Q: The target is the HTH-type transcriptional regulator YybR: MTKKNETISSVTYNPAVCPVAGTLKIIGGKWKPMILYLVGEGINRFGQLSKSMPEISKHVLTQQLRDLETDGVISREVFAEIPPRVEYTLTEKGRSLLSVTQAMMQWGLANL

The starting design is a 63-residue minibinder: MKYTVEELREMGRKSGNPKVKKIADPSLEDLKYMYDGISPDIALTEENREVLEYLESVMEALQ

A model of the two together, with the target as the first chain:
């Protein structure tokens, strides 16, 4: 008996408050589900991610990572070394999305 | 492109930049590890630019 359930059960659907639409806003697109998977597997440095996804440009990868950070799904840490070292990790919110993206992957492998 | 990796390491050892000198002796695996940690939006200081240019030269020579 939560506010979400009551809102969803009303006779009027409002996609602005739909949890599925909100989730897709975070993980939708060509690259974000794969980035989450790779970071969760410990592939967490920009160069490693770039090599793992050779079709993505560095500019696009930079923007994808910024979007995921802004959404609170990954965190970015800069170590003040020379040269500087940047690492990404999943937040608790990001880790909770892995089962969602895995289910999407399994469905895609079976049906596409 | 006209230098071998070993020539670049020797040039790094003789560099007037102490930060380039520090990275001239690590193994090639260590240099690849350092390079993977550099984000395009971080390497903007003049000091980091020289180190990045050195690393980029080494990575290019490995091809």
């Amino acid at each position: 008996m939560t506010k979400k359930n009551e809102t969803i059960s009303s006779v009027t659907y409002n996609p602005a408050v739909c949890p599925v639409a909100g989730t897709l806003k975070i993980i939708g697109g060509k690259w974000k589900p794969m980035i989450l998977y790779l970071v969760g597997e410990g592939i967490n440095r920009f160069g490693q991610l770039s090599k793992s996804m050779p079709e993505i440009s560095k500019h696009v990868l930079t923007q994808q990572l910024r979007d995921l950070e802004t959404d609170g799904v990954i965190s970015r840490e800069v170590f003040a070394e020379i040269p500087p070292r940047v690492e990404y990790t999943l937040t608790e919110k990001g880790r909770s999305l892995l089962s969602v993206t895995q289910a999407m992957m399994q469905w895609g492998l079976a049906n596409l | 492109m006209k230098y071998t990796v070993e020539e670049l390491r020797e040039m790094g050892r003789k560099s007037g930049n102490p930060k380039v000198k520090k990275i001239a002796d690590p193994s090639l695996e260590d240099l690849k590890y350092m390079y993977d940690g550099i984000s395009p939006d971080i390497a903007l200081t003049e000091e980091n630019r020289e180190v990045l240019e050195y690393l980029e030269s080494v990575m290019e020579a490995l091809q």

Where do they meet?

A: The target offers a basic region, including R45, K51, R66 and R76, and a nonpolar patch formed by loop residues I82, P83 and P84 with strand residue V86. The binder covers them mainly with helix 3, the following loop and helix 4. All structures and binding effects here are computed estimates, untested by experiment. Each candidate is made from, and compared with, the best design so far, called the working design.

Q: Would D36Q/G37N be considered an affinity-maturing change?

A: No, it erodes predicted affinity. In binder helix 3, D36 forms a salt bridge with target K51 and backbone hydrogen bonds with target F46 and G47, while G37 bonds to the backbone of target V86. The candidate cannot be placed reliably, so lost charge and crowding near these bonds are only possible causes. The starting sequence remains the working design.

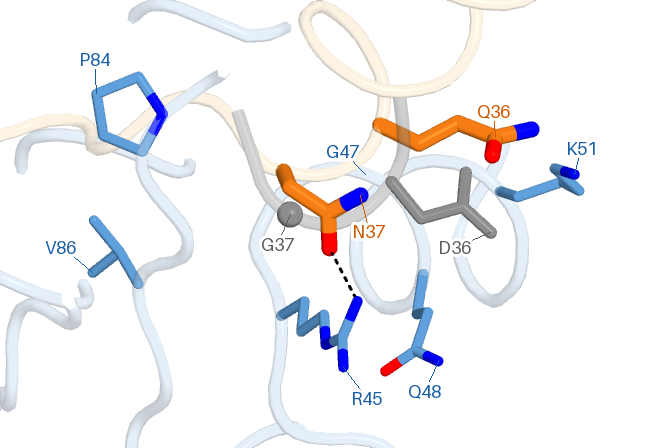
D36Q/G37N near target G47, K51 and V86, with old side chains gray, new ones orange and target residues blue. Dashes in these pictures mark polar contacts in a single prediction; a bond that most other predictions lack is treated as absent in the text.

Q: Can G37D/I42D be regarded as beneficial for engagement of the target?

A: No, it is predicted to be detrimental. I42, in the binder's loop, rests against target P84 and V86. The new contacts are uncertain, but both substitutions bring carboxylates toward V86, where shedding their water would probably be costly.

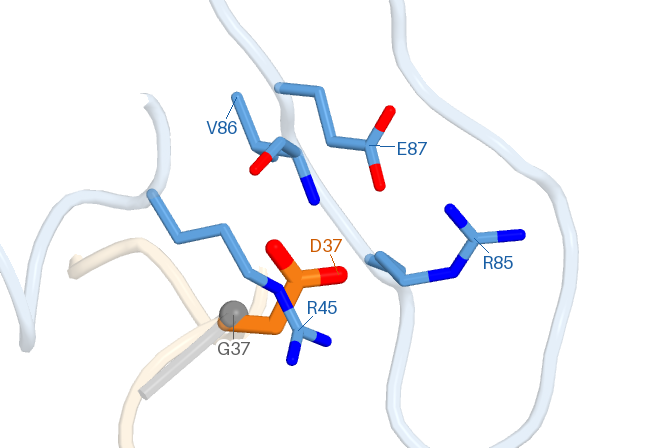
G37D overlaid on the working design's pose, near target R45, R85 and V86.

Q: Is the S39G/D41H candidate predicted to bind more strongly?

A: No, it appears to bind more weakly. In the binder's loop, S39 touches target V86, and D41 forms salt bridges with target R66 and R76. No dependable arrangement emerges afterward. Histidine lacks the negative charge those arginines complement, and glycine may loosen the loop.

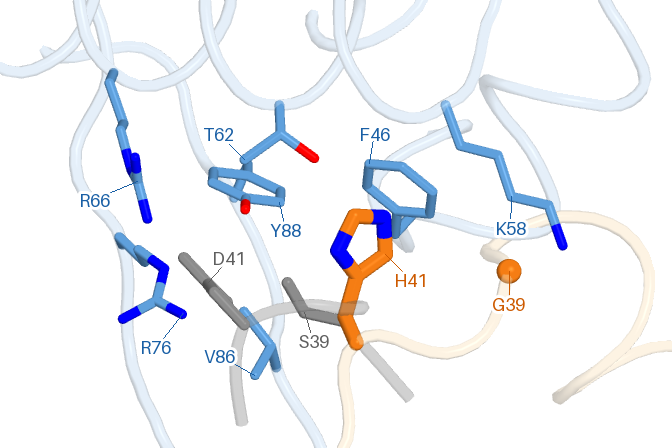
S39G/D41H overlaid on the working design's pose, near target R66, R76 and V86.

Q: How would binding shift if the binder took on I38G/I42D?

A: It would likely weaken, according to the prediction. Binder I38 covers target P83, and I42 covers target P84 and V86. Proline rings and valine suit hydrocarbon partners, so removing one isoleucine and making the other acidic plausibly undoes that fit, although the new geometry is unresolved.

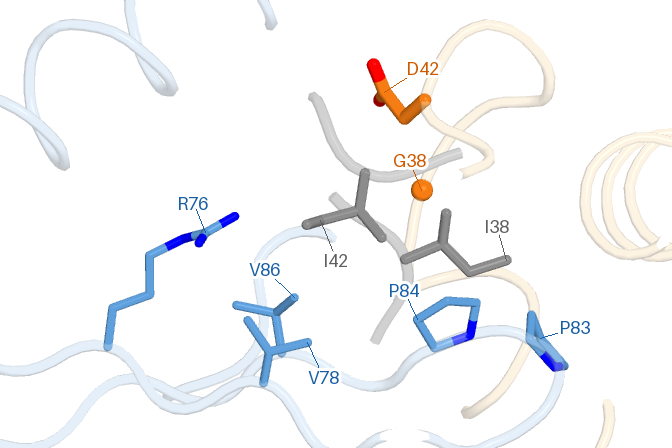
I38G/I42D overlaid on the working design's pose, near target P83, P84 and V86.

Q: Tell me whether I23V/G37D affects how the binder binds the target.

A: It seems to: modelled binding weakens. I23, in binder helix 2, only grazes target I82, whereas G37 lies against the backbone of target V86. Aspartate in that close approach is the likelier problem, but the substitutions come together and the candidate's placement is unclear.

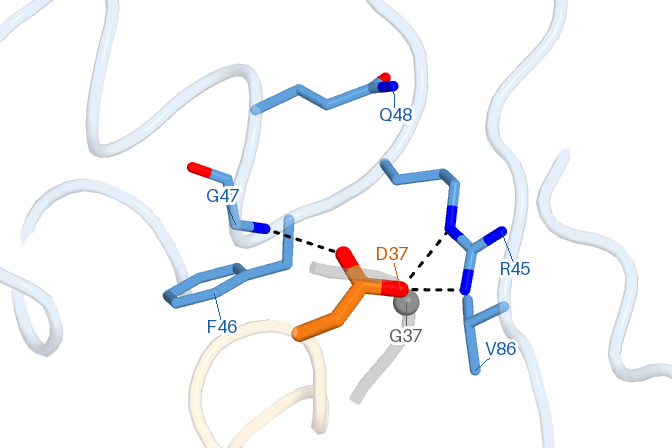
G37D with target R45, F46, G47 and V86.

Q: Would G37E/I42F count as maturing affinity?

A: No, computed affinity falls. Phenylalanine keeps binder position 42 hydrophobic, but its ring may not fit target P84 and V86 as isoleucine does. Glutamate adds length and charge at the backbone bond to V86. Without a trustworthy model of the complex, either could be responsible.

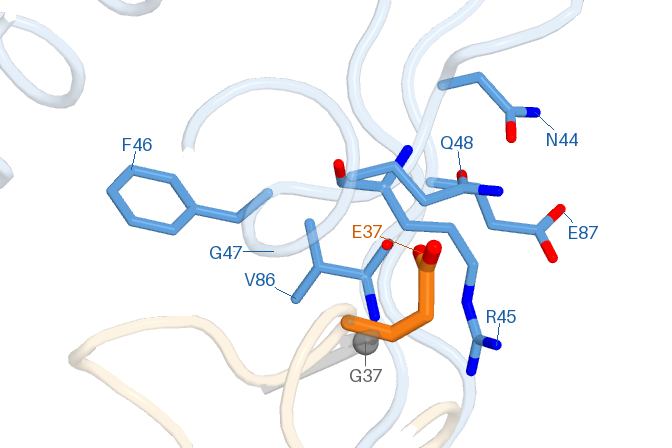
G37E overlaid on the working design's pose, near target R45, V86 and E87.

Q: Is I42K/L55F beneficial for engaging the target?

A: No, the prediction is unfavorable. Binder I42 meets target P84 and V86, and L55, in helix 4, meets target P83. Where the replacements settle is unknown. Lysine would bring charge to a nonpolar patch, and phenylalanine might crowd the proline.

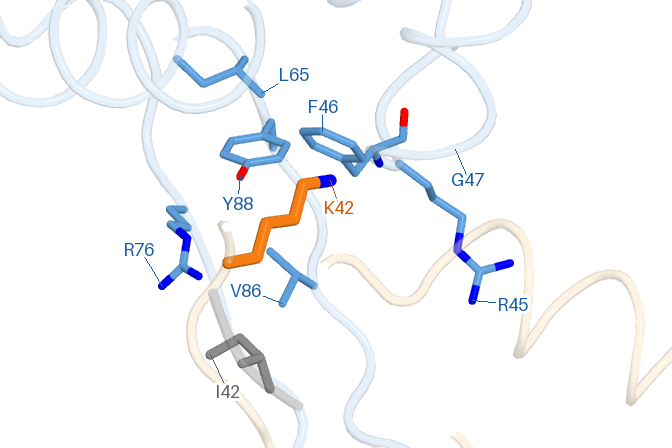
I42K overlaid on the working design's pose, near target R76, V86 and Y88.

Q: Is I38G/N48E expected to bind more strongly?

A: No, it is expected to bind more weakly. Binder I38 lies against target P83, and N48, in helix 4, against target P84. Glycine removes the side chain covering P83, a plausible cost. The candidate has no clear bound position, and this pair cannot reveal what N48E does alone.

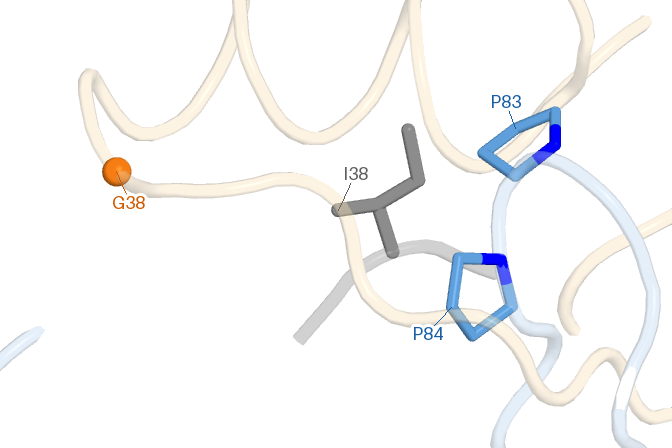
I38G overlaid on the working design's pose, near target P83 and P84.

Q: How would binding change with Y33K/D36N?

A: It is predicted to weaken. Y33, in binder helix 3, leans on target R45 and makes a backbone hydrogen bond to it. Lysine could repel that arginine, while asparagine keeps roughly the shape of D36 but loses the charge facing target K51. Both are inferences, since the new interface is poorly defined.

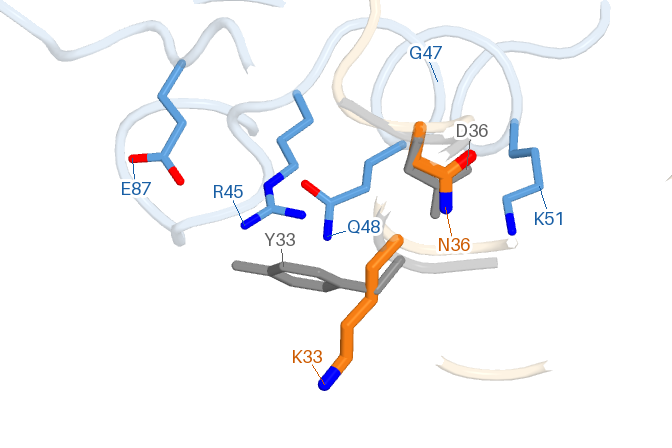
Y33K/D36N with target R45, K51 and E87.

Q: Tell me whether M34D/D41Q affects binding.

A: It seems to: computed binding weakens. M34, in binder helix 3, gives target P83 a nonpolar neighbor, and D41 pairs with target R66 and R76. The model leaves the new contacts open, but the candidate appears to add charge where it is unwelcome and remove it where it is useful.

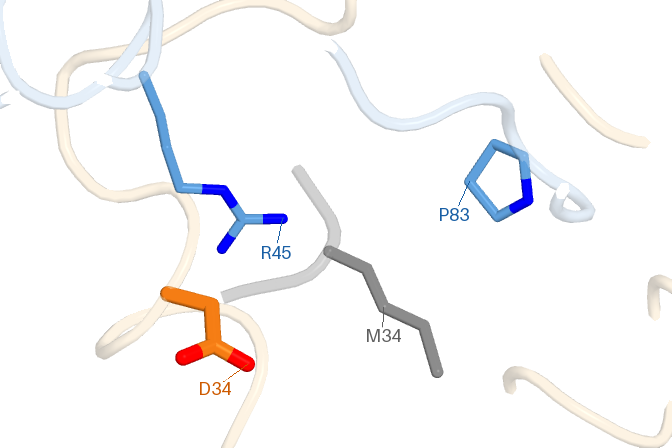
M34D overlaid on the working design's pose, near target R45 and P83.

Q: Would D41N/E47R be an affinity-maturing change?

A: No, predicted affinity declines. Asparagine can hydrogen-bond but cannot reproduce the salt bridges from binder D41 to target R66 and R76. E47, in binder helix 4, only brushes target I82, though reversing its charge may further reduce attraction to this basic site. No reliable structure separates these possibilities.

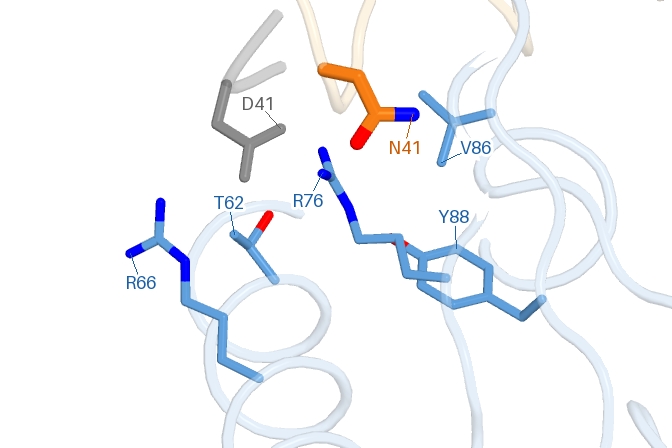
D41N overlaid on the working design's pose, near target T62, R66 and R76.

Q: Can D36T/G37F be regarded as helpful?

A: No, it is modelled as detrimental. Threonine gives up the charge pairing with target K51, and phenylalanine puts a large ring where the binder approaches target V86. The neighboring backbone hydrogen bonds may suffer, though how this candidate sits is uncertain.

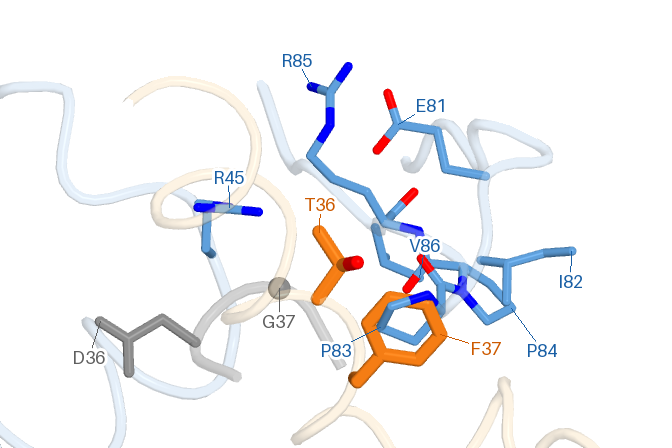
D36T/G37F overlaid on the working design's pose, near target R45, R85 and V86.

Q: Is G37D/I38Y predicted to bind the target more strongly?

A: No, it appears weaker. These adjacent binder positions supply the backbone bond to target V86 and packing against target P83. Both residues grow, and one becomes charged, which may be more than the space allows. The prediction offers no firm replacement contacts.

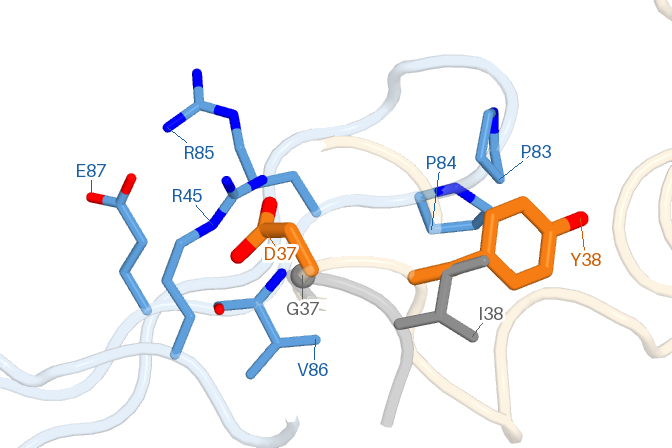
G37D/I38Y overlaid on the working design's pose, near target P83, R85 and V86.

Q: How would binding shift with Y35F/D41T?

A: It would be expected to weaken. Y35, in binder helix 3, scarcely reaches target K58 and loses only its hydroxyl. D41 loses the charge that matches target R66 and R76. That seems the greater sacrifice, but neither substitution is isolated and the bound arrangement is doubtful.

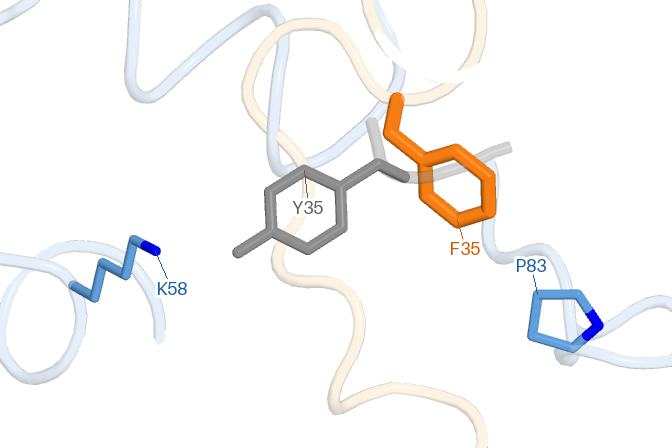
Y35F overlaid on the working design's pose, near target K58 and P83.

Q: Tell me whether Y33D/G37I makes a difference to binding.

A: It seems to: predicted binding weakens. Aspartate might attract target R45, but it lacks the broad ring that binder Y33 offers that residue. Branched isoleucine may obstruct the approach to target V86. The candidate finds no convincing placement, and the working design is still the starting sequence.

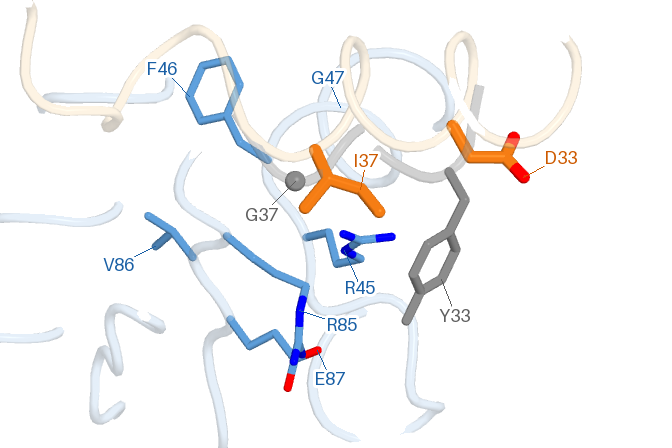
Y33D/G37I overlaid on the working design's pose, near target R45, V86 and E87.

Q: Would K19S/G37S be considered affinity-maturing?

A: Yes, it improves predicted affinity. Binder S37 keeps the backbone bond to target V86, adds a hydrogen bond to target R45 and nestles against target R85. Serine may be small enough to fit where larger replacements do not. In binder helix 2, shortening K19 to serine leaves little contact with target I82.

Elsewhere, binder S39 gains a hydrogen bond to target Y88, while D36 loses its packing against target Q48 and I42 its packing against target V86. The new contacts point toward G37S, but the gain belongs to the pair, and both substitutions enter the working design.

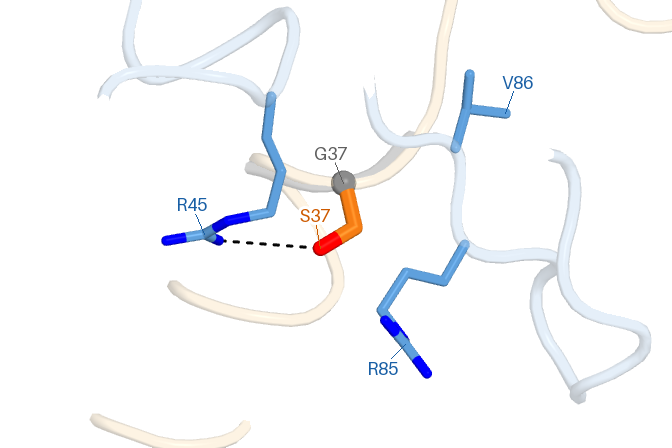
G37S with target R45, R85 and V86.

Q: Can D36M/V51M be regarded as beneficial for engagement?

A: No, it is predicted to be strongly detrimental. Methionine cannot replace the salt bridge from binder D36 to target K51. In helix 4, compact V51 sits against target P83, where a longer side chain may crowd the fit. The new contacts cannot be established, and the working design keeps only K19S/G37S.

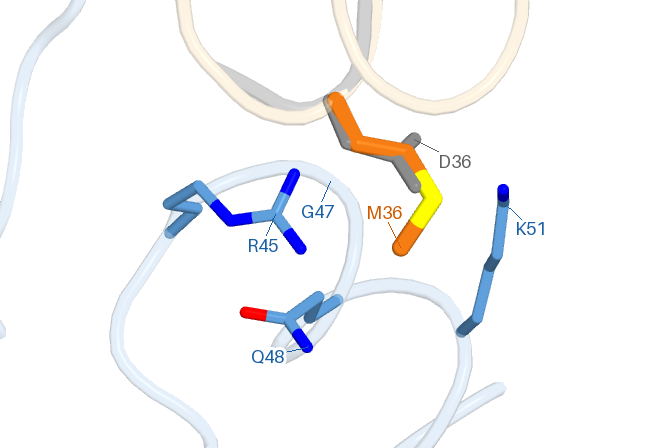
D36M overlaid on the working design's pose, near target G47, Q48 and K51.

Q: Is the P26M/N48E candidate predicted to bind more strongly?

A: Yes, it appears to bind far more strongly. Binder N48 touches target P84, whereas E48 lies against target I82 and P83, perhaps because its extra methylene reaches further along that loop. Binder position 26, in a loop, has no steady target contact before or after.

Binder I42 regains target V86, but M34 leaves target P83, and the hydrogen bonds from S37 to target R45 and from S39 to target Y88 disappear. These contacts do not explain so large a gain, and neither substitution can take sole credit. Since N48E also appears in the unfavorable I38G/N48E, the surrounding sequence evidently matters. Both substitutions are carried forward.

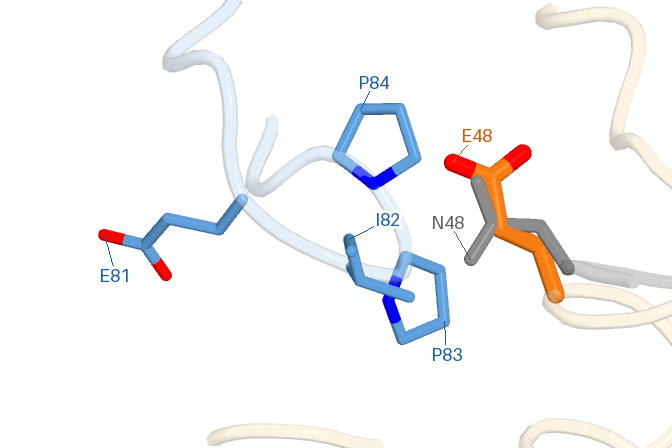
N48E with target E81, I82, P83 and P84.

Q: Which design is best overall?

A: The one carrying K19S/P26M/G37S/N48E, which is predicted to bind far better than the start and has a confidently modelled interface. Its sequence is: MKYTVEELREMGRKSGNPSVKKIADMSLEDLKYMYDSISPDIALTEEEREVLEYLESVMEALQ

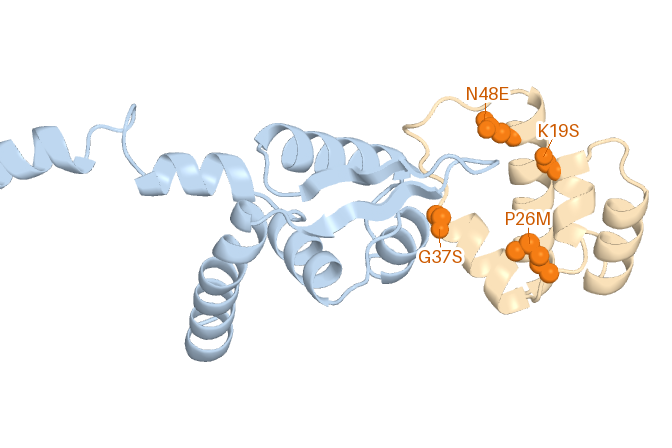
The whole final complex, with the target pale blue, the binder pale orange and side chains that differ from the start as orange spheres.

Q: What does this target want from a binder?

A: The predictions favor close backbone pairing, from binder position 36 to target F46 and G47 and from position 37 to target V86. Position 37 seems to need a small residue: the best design has serine, while candidates with asparagine, aspartate, glutamate, isoleucine or phenylalanine all fare worse. Around that pairing, they favor aspartate at 36 for target K51, aspartate at 41 for target R66 and R76, and tyrosine at 33, which in the final model rests against target R45 and R85 and hydrogen-bonds to target E87.

On the nonpolar side, they favor binder I38, I42 and V51 against the target's P83, P84 and V86 patch, with E48 along target I82 and P83 when accompanied by M26. Binder S39 and P40 complete the surface against target V86 and F46, respectively.

They disfavor neutralizing either aspartate, adding bulk at 37, reducing 38 to glycine or putting charge at 42. Every candidate changes two positions, so these preferences are inferred from pairs of substitutions.